The target was the uncharacterized protein aq_532 from Aquifex aeolicus: SDYLLRAESLFSQLKDANAKEETPYLYGKVKGYYEAIKLYAVEYKEDRIKTLFTLMSKNTKKAVRGAYTEREPLTELITFEPRVYFEEYCDGIMDECFYEKHYEKEKFIELVDYFSLKRRVEFLRNHEGKYCAPFDFGMAEALFNAVSLELMQEKPDEKVLIALREKLEPILVMAEEKLRYAMKKELPCYRNRLSEHIGYWKP

The starting binder was an antibody Fv: VH: QVTLKESGPTLVKPTQTLTLTCTFSGFSLSTFGVGVAWIRQPPGKALEWLADIHYDDDEDYYPALKNRLTITKDTSKNQVVLTMTNMDPVDTATYYCARIEAYDDQQGPFDYWGQGTLVTVSS VL: EIVLTQSPDFQSVTPKEKVTITCRASQSIGNYIHWYQQKPDQYPKLLIKYASESTSGVPSRFSGSGSGTDFTLTINSLEAEDAATYYCQQSYHLPWTFGQGTKVEIK

Predicted complex (target, then binder):
């Protein structure tokens, strides 16, 4: 509960710096972590709240600094990398063997459709999501990080995973729609990659 | 048990570059949420934060001194290094390294300090 | 840059009496203020974090209060070993800054 009160101080810092306008990606990321913290506060999981608050606080500092310096970097992406194993099935009558790919924590991965989420977030991250849909992408990235962190737990909480997924999906869809529109219309947020190439070619 | 210790030259001539090393134990800079800062204190005067570096390579500098400061880390050696160029007699101070509170708030206090090392800048 | 102004600069206090040190911030900083004790020829020691949270190993006679712009460090019953210089420090906005210090002596 103390973390929710401390979060008010972080949002005051963001407001003082006009971060919603100046650093919308990082502002969105702070909001995403806050939404995840609220879910864990209901479940009385202090250790997970501490981790998420550290990330929230860190992204707040970067947003405030970024608003002041007019620079907004991408921040952490946390991915869960499950171990893979193969299960062999052999048909003794036909003398054929088939291999089926499996993952550790497979039921939790399937519960949230994790590999799809990962590909969608990575696509936004690699294709100007920060510029074309900064708030929604930032918020989606933070909620995705919370999903990854929960999957990394020894015993993931199904109720929390479902709740995180439910919050993440509409935000992720909105970010994807904004990016798709920008790409189709060749908006400046998408097309402005030329300035990066020009800087690359100047000695 | 968390400890930090500063090392480097105690006498530096004006215009020279100061290099200070903070060697610490009882924690790792690869640990989530951890940072190390440099703070100085001129004789008889107040404390002044200079720079810090964190587990995620994030670094910040006191703006007026940013052009003169570089902070780096070597996580495998549990070391953080501060380099300060163009030293002047006004930079004479005790230089401390300190841990930024881990795993709670990246905007938190300096919870463990080294003993400090006096650096005198004189001809 | 946030300026922290401490008051008083110096205090000479009879043992067992109450010591009050104030820190005023040049803007609202919520509860992002921390207090340090520095005894002569020693490094600073963190006493109070986030305005009012005590740290491990700090005697109960030390307490902190305040929010926004006005903060107070209180020593309920001054002991001889409390003779030191006390600093407040904010971590609300970069750059992190300290107050000018308050020196406390035993009368």
């Amino acid at each position: 509960s103390d973390y929710l009160l401390r979060a008010e101080s972080l949002f005051s810092q963001l407001k003082d710096a006009n971060a919603k306008e100046e650093t919308p990606y990082l502002y969105g990321k702070v909001k995403g972590y806050y939404e995840a913290i609220k879910l864990y506060a209901v479940e009385y999981k202090e250790d997970r709240i501490k981790t998420l608050f550290t990330l929230m606080s860190k992204n707040t500092k970067k947003a405030v600094r970024g608003a002041y310096t007019e620079r907004e970097p991408l921040t952490e992406l946390i991915t869960f990398e499950p171990r893979v194993y193969f299960e062999e099935y052999c048909d003794g009558i036909m003398d054929e063997c088939f291999y089926e790919k499996h993952y550790e924590k497979e039921k939790f991965i399937e519960l949230v459709d994790y590999f799809s989420l990962k590909r969608r977030v990575e696509f936004l991250r690699n294709h100007e999501g920060k510029y074309c849909a900064p708030f929604d992408f930032g918020m989606a990235e933070a909620l995705f990080n919370a999903v990854s962190l929960e999957l990394m737990q020894e015993k993931p909480d199904e109720k929390v995973l479902i709740a995180l997924r439910e919050k993440l999906e509409p935000i992720l869809v909105m970010a994807e729609e904004k990016l798709r529109y920008a790409m189709k219309k060749e908006l400046p947020c998408y097309r402005n990659r030329l300035s990066e190439h020009i800087g690359y070619w100047k000695p | 048990q968390v400890t930090l210790k500063e090392s480097g030259p105690t006498l530096v001539k004006p215009t020279q570059t100061l290099t200070l090393t903070c060697t610490f134990s009882g924690f790792s800079l690869s640990t989530f949420g951890v940072g190390v800062a440099w703070i100085r204190q001129p004789p008889g005067k107040a404390l002044e934060w200079l720079a810090d570096i964190h587990y995620d390579d994030d670094e910040d500098y006191y703006p007026a001194l940013k052009n003169r400061l570089t902070i780096t880390k070597d996580t495998s050696k549990n070391q953080v290094v501060l380099t300060m160029t163009n030293m002047d007699p006004v930079d004479t101070a005790t230089y401390y390294c300190a841990r930024i509170e881990a795993y709670d708030d990246q905007q938190g206090p300096f919870d463990y300090w080294g003993q400090g090392t006096l650096v005198t800048v004189s001809s | 840059e946030i300026v922290l102004t401490q008051s008083p600069d110096f205090q000479s206090v009879t043992p067992k009496e109450k010591v009050t040190i104030t820190c005023r911030a040049s803007q609202s900083i919520g509860n992002y203020i921390h207090w340090y004790q520095q005894k002569p020829d020693q490094y600073p020691k963190l006493l109070i974090k986030y305005a009012s949270e005590s740290t491990s190993g700090v005697p109960s006679r030390f307490s902190g209060s305040g929010s926004g712009t006005d903060f107070t460090l209180t020593i309920n019953s001054l002991e001889a070993e409390d003779a030191a210089t006390y600093y407040c420090q904010q971590s609300y906005h970069l750059p992190w800054t300290f107050g000018q210090g308050t020196k406390v002596e035993i009368k």

Residues are numbered sequentially along each chain, without a standard antibody scheme. All structures and binding outcomes here were computed rather than measured.

The site was helical. On one side, target K58, K61, K62 and R65 formed a basic patch facing heavy-chain D56, D58 and D60 of CDR-H2. On the other, target S9, S12, Q13 and D16 faced the light chain. CDR-H3 spanned the two sides, reaching target Y3, R6 and Q13 as well as the stretch from K50 to K61.

## Mutant 1: light-chain Y50D + Y92L

The light-chain Y50D + Y92L form was predicted to grip the target less tightly than the starting design. Light-chain Y50, in CDR-L2, had only grazed target R6. Light-chain Y92, in CDR-L3, had rested against target Q13 and hydrogen-bonded to target D16 and the backbone of S12 and Q13. A leucine side chain cannot make such bonds, but the mutant had no reliable pose and neither change was tested alone. The starting design was kept.

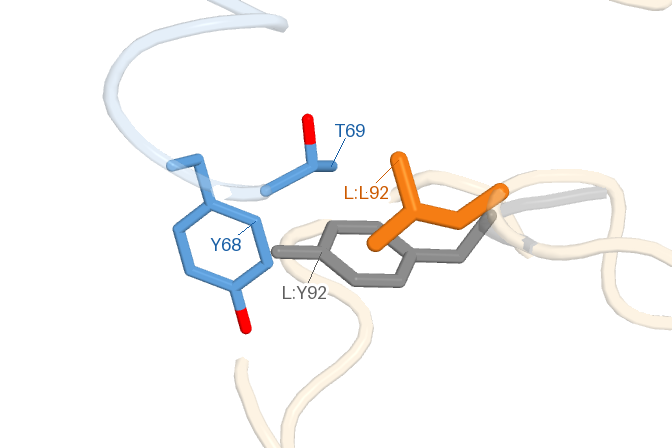
Light-chain Y92L is shown near target Y68 and T69, with the old binder laid onto the new pose, the old side chain gray, the new one orange and target residues blue. Dashes in these pictures mark polar contacts in a single prediction; the text goes by what most predictions agree on, which may be fewer bonds.

## Mutant 2: heavy-chain Y55T

In the model, heavy-chain Y55T appeared to leave the antibody worse at binding. This CDR-H2 tyrosine had made only glancing contact with target K58, and the threonine mutant could not be placed with confidence. So slight a contact did not readily explain the loss. The change was dropped.

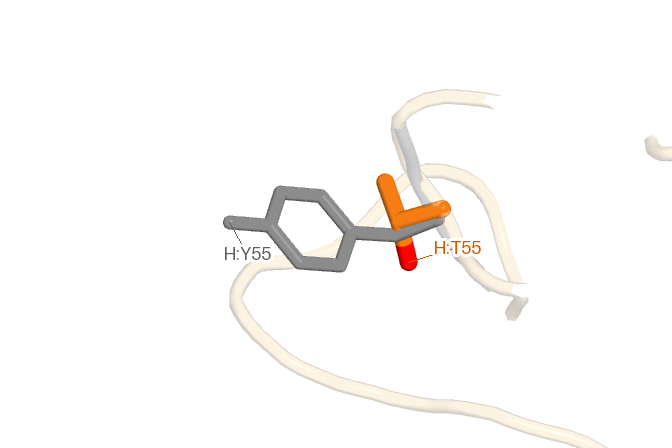
Heavy-chain Y55T is shown with the old binder laid onto the new pose and no target residue near enough to draw.

## Mutant 3: heavy-chain Y55W + light-chain H93Y

With heavy-chain Y55W + light-chain H93Y, predicted binding ranked above that of the starting design. The tryptophan lay against target K58, which tyrosine had only brushed. In CDR-L3, light-chain H93 had touched just target V64. Tyrosine kept that contact, added packing against target Q13 and D16, and hydrogen-bonded to the backbone of target Q13 and A17.

Both larger rings plausibly reached surface that the smaller ones missed, although their shares of the gain could not be separated. This became the best design so far.

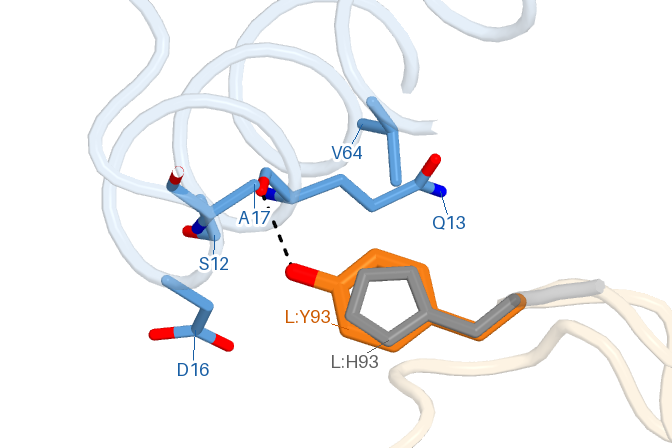
Light-chain H93Y is shown with target S12, Q13, D16, A17 and V64.

## Mutant 4: heavy-chain Q107K + light-chain Y93H

The computed effect of heavy-chain Q107K + light-chain Y93H on binding was strongly unfavorable. Heavy-chain Q107, in CDR-H3, had hydrogen-bonded to target Q13, and lysine may have brought an unwelcome positive charge near target K61. The second change removed the tyrosine that spanned target Q13, D16, A17 and V64. No dependable pose emerged, and either change could have been responsible. Neither was kept.

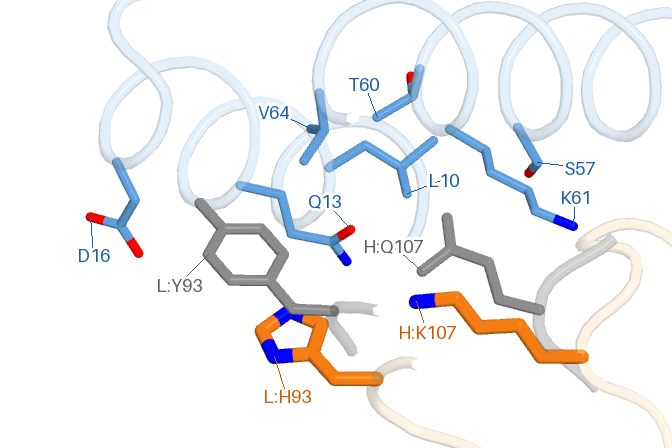
Light-chain Y93H and heavy-chain Q107K are shown with target residues including Q13, D16, K61 and V64.

## Mutant 5: light-chain Y92W + Y93H

For light-chain Y92W + Y93H, predicted binding moved sharply downward. The two adjacent tyrosines had together hydrogen-bonded to target D16 and the backbone of Q13 and A17. Both replacements were aromatic but differed in shape and lacked the hydroxyl, which suggested that rings alone were insufficient here. The new contacts were uncertain, and the pair was discarded.

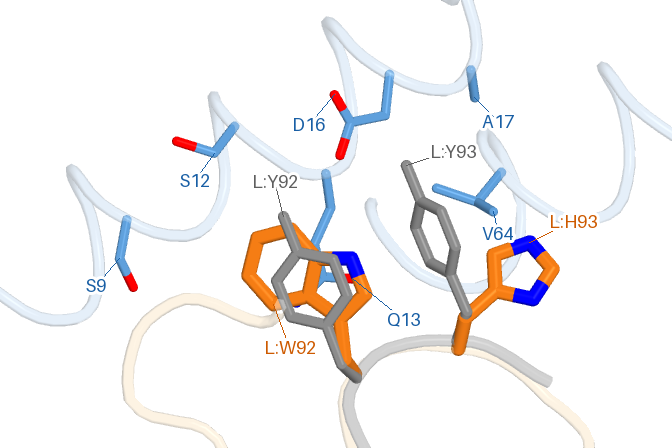
Light-chain Y92W + Y93H is shown with target S9, S12, Q13, D16, A17 and V64.

## Mutant 6: heavy-chain F32Y + light-chain Y93H

The heavy-chain F32Y + light-chain Y93H form was expected to hold the target far less tightly than the best design so far. Heavy-chain F32, in CDR-H1, had nestled against target T51, T54 and L55, where an added hydroxyl might fit poorly, but no trustworthy pose was available to show this.

Mutants 4 to 6 all shared light-chain Y93H, which cast suspicion on that change without isolating it. Mutant 3 remained the best design so far.

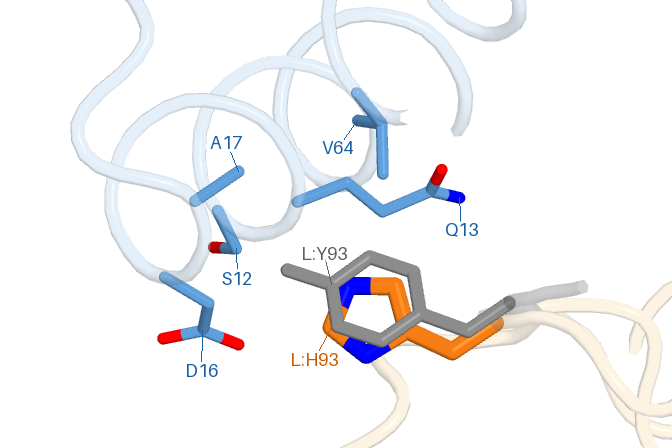
Light-chain Y93H is shown with target S12, Q13, D16, A17 and V64.

## Mutant 7: heavy-chain H54Y

As modelled, heavy-chain H54Y appeared to make the antibody better at binding. This CDR-H2 histidine had hydrogen-bonded to target K61 in the starting design, but in mutant 3 it scarcely reached target K58 or K61. Tyrosine made a hydrogen bond to target K61, probably because its hydroxyl extended farther from the loop. Although heavy-chain D60 lost its packing against target R65, the change was carried forward.

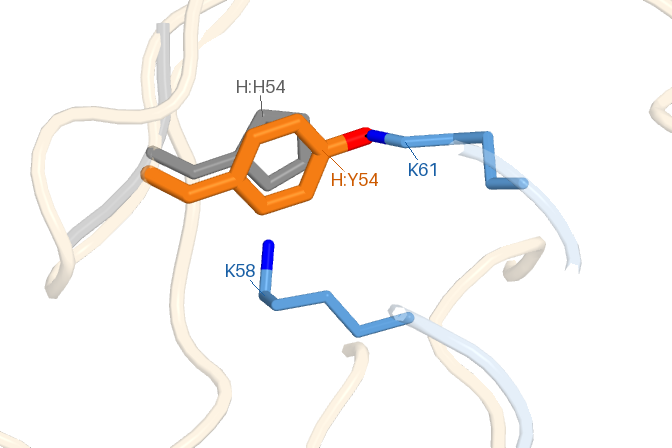
Heavy-chain H54Y is shown with target K58 and K61.

## Mutant 8: light-chain Y92W

With light-chain Y92W, the binder was predicted to rank far below the best design so far. Tryptophan packed against target S12 and Q13 but lost the tyrosine's hydrogen bonds to target D16 and the Q13 backbone.

Contacts also shifted elsewhere. Heavy-chain D56 lost its salt bridge to target K62, and heavy-chain D58 traded one with target K61 for one with K62. New light-chain packing against target R65 and Y68 apparently did not compensate. This polar spot seemed to favor a hydroxyl over a larger ring, and tyrosine was retained.

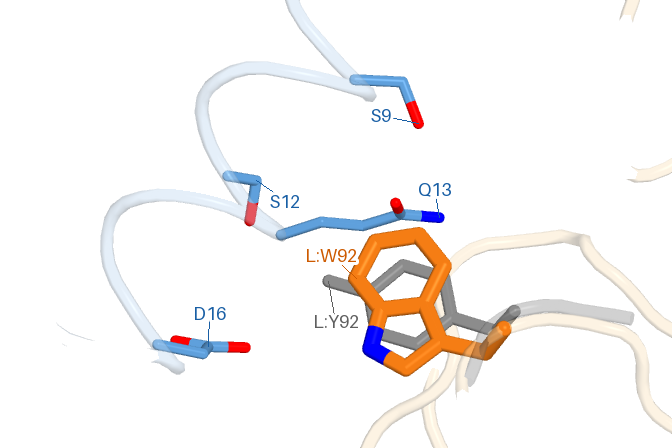
Light-chain Y92W is shown with target S9, S12, Q13 and D16.

## Mutant 9: heavy-chain Y54N

Heavy-chain Y54N had a strongly unfavorable effect on predicted binding. It removed the tyrosine that bonded to target K61, and the resulting pose was unreliable. Asparagine can also form hydrogen bonds but, like histidine, is shorter than tyrosine. The three residues together suggested that this position rewarded reach. Tyrosine stayed.

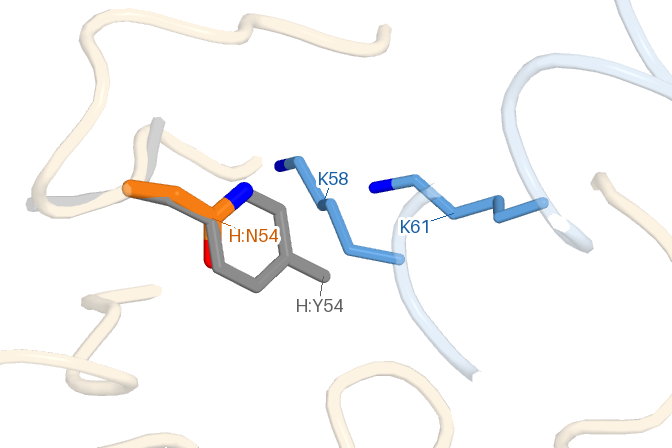
Heavy-chain Y54N is shown with target K58 and K61.

## Mutant 10: heavy-chain Q106T

For heavy-chain Q106T, computed binding showed no clear movement either way. In CDR-H3, glutamine had packed against target T54, S57 and K58, hydrogen-bonded to K58, and bonded through its own backbone to S57. Threonine kept that backbone bond and much of the packing, while bonding to target S57 and the K58 backbone.

Elsewhere, heavy-chain Y54 gained packing against target K58, but light-chain Y92 and Y93 lost their respective hydrogen bonds to target D16 and A17. Gains and losses may have cancelled, and the change was not adopted.

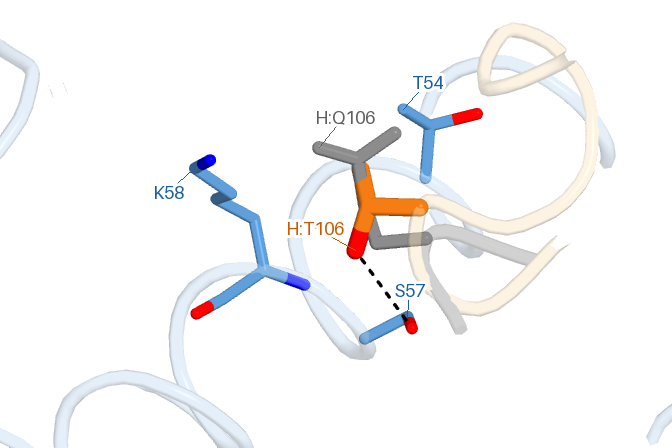
Heavy-chain Q106T is shown with target T54, S57 and K58.

## Mutant 11: heavy-chain D56N

The heavy-chain D56N form was predicted to grip the target much less tightly. The aspartate had formed salt bridges with target K58 and K62. Asparagine is nearly the same size but neutral, so charge was probably what mattered against this basic patch, although the mutant's own contacts could not be assigned. Aspartate was kept.

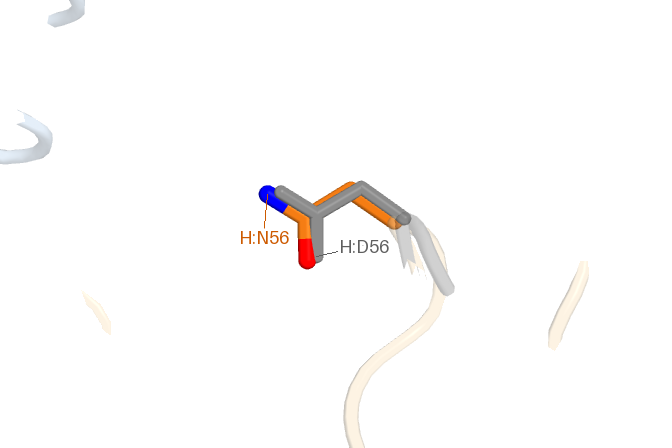
Heavy-chain D56N is shown with the old binder overlaid on the new pose and no target residue within drawing range.

## Mutant 12: heavy-chain D104L

In the model, heavy-chain D104L appeared to leave the antibody far worse at binding. This CDR-H3 aspartate had formed a salt bridge with target R6 and had both touched and hydrogen-bonded to target Y3. The mutant gave no convincing pose, but leucine's nonpolar side chain could supply neither polar interaction, a likely reason for the decline. The change was set aside.

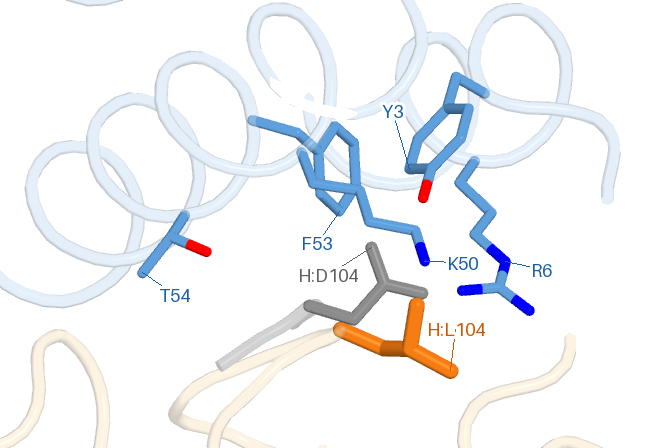
Heavy-chain D104L is shown with target Y3, R6, K50, F53 and T54.

## Mutant 13: heavy-chain Q106A

With heavy-chain Q106A, predicted binding ranked far above that of the best design so far. Alanine gave up glutamine's hydrogen bond to target K58, yet kept the backbone bond to target S57 and packed against both residues. Around it, heavy-chain Y54, W55 and Q107 gained packing against target K58, T54 and K61, respectively, while heavy-chain D105 lost a hydrogen bond to target S57.

A lone methyl group may have let the neighboring residues settle more closely than either long glutamine or branched threonine allowed. The change was carried forward.

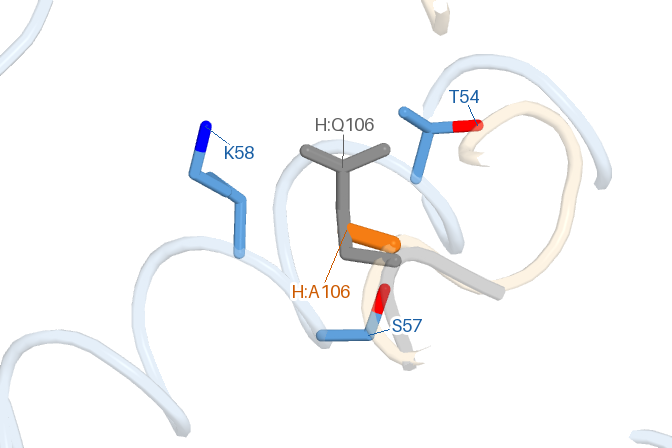
Heavy-chain Q106A is shown with target T54, S57 and K58.

## Mutant 14: light-chain Y32F

For light-chain Y32F, predicted binding fell steeply. This CDR-L1 tyrosine had only skimmed target S9, L10 and Q13, yet without its hydroxyl the antibody could not be positioned reliably. The contacts did not explain so large an effect. Tyrosine was retained.

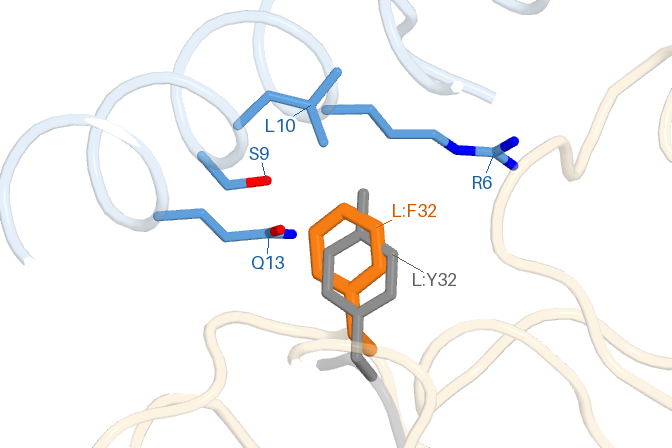
Light-chain Y32F is shown with target R6, S9, L10 and Q13.

## The resulting design

Mutant 13 was the best overall. It carried heavy-chain H54Y + Y55W + Q106A and light-chain H93Y, had a confidently modelled interface, and was predicted to bind far better than the start.

Its sequence was: VH: QVTLKESGPTLVKPTQTLTLTCTFSGFSLSTFGVGVAWIRQPPGKALEWLADIYWDDDEDYYPALKNRLTITKDTSKNQVVLTMTNMDPVDTATYYCARIEAYDDAQGPFDYWGQGTLVTVSS VL: EIVLTQSPDFQSVTPKEKVTITCRASQSIGNYIHWYQQKPDQYPKLLIKYASESTSGVPSRFSGSGSGTDFTLTINSLEAEDAATYYCQQSYYLPWTFGQGTKVEIK

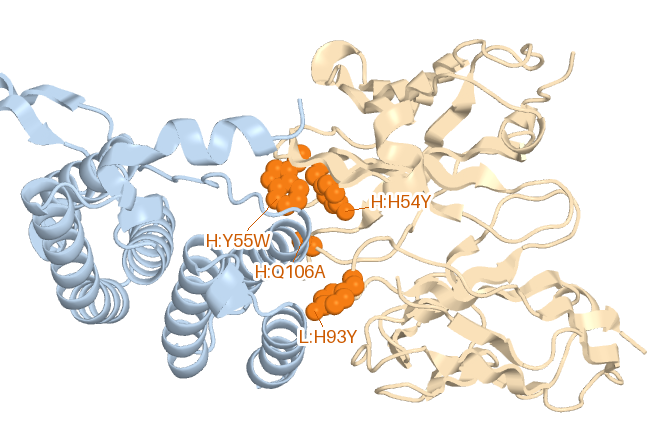
The whole final complex is shown with the target pale blue, the binder pale orange and the side chains that differ from the start as orange spheres.

Against the target's basic patch, the predictions favored an acidic and aromatic CDR-H2. Heavy-chain D56, D58 and D60 supplied salt bridges, though only D56 was tested, while heavy-chain Y54 and W55 reached target K61 and K58. In CDR-H3 they favored aspartate at heavy-chain 104, facing target Y3 and R6, and a small alanine at 106. Heavy-chain F32 and Q107 also made contacts, but were never varied alone. Along the target's polar stretch from S9 to A17, the preferred design had tyrosines at light-chain 32, 92 and 93.

The changes to avoid, by the same predictions, were neutralizing heavy-chain D56 or D104, putting short side chains at heavy-chain 54 or 55, and replacing those light-chain tyrosines, even with other aromatic residues.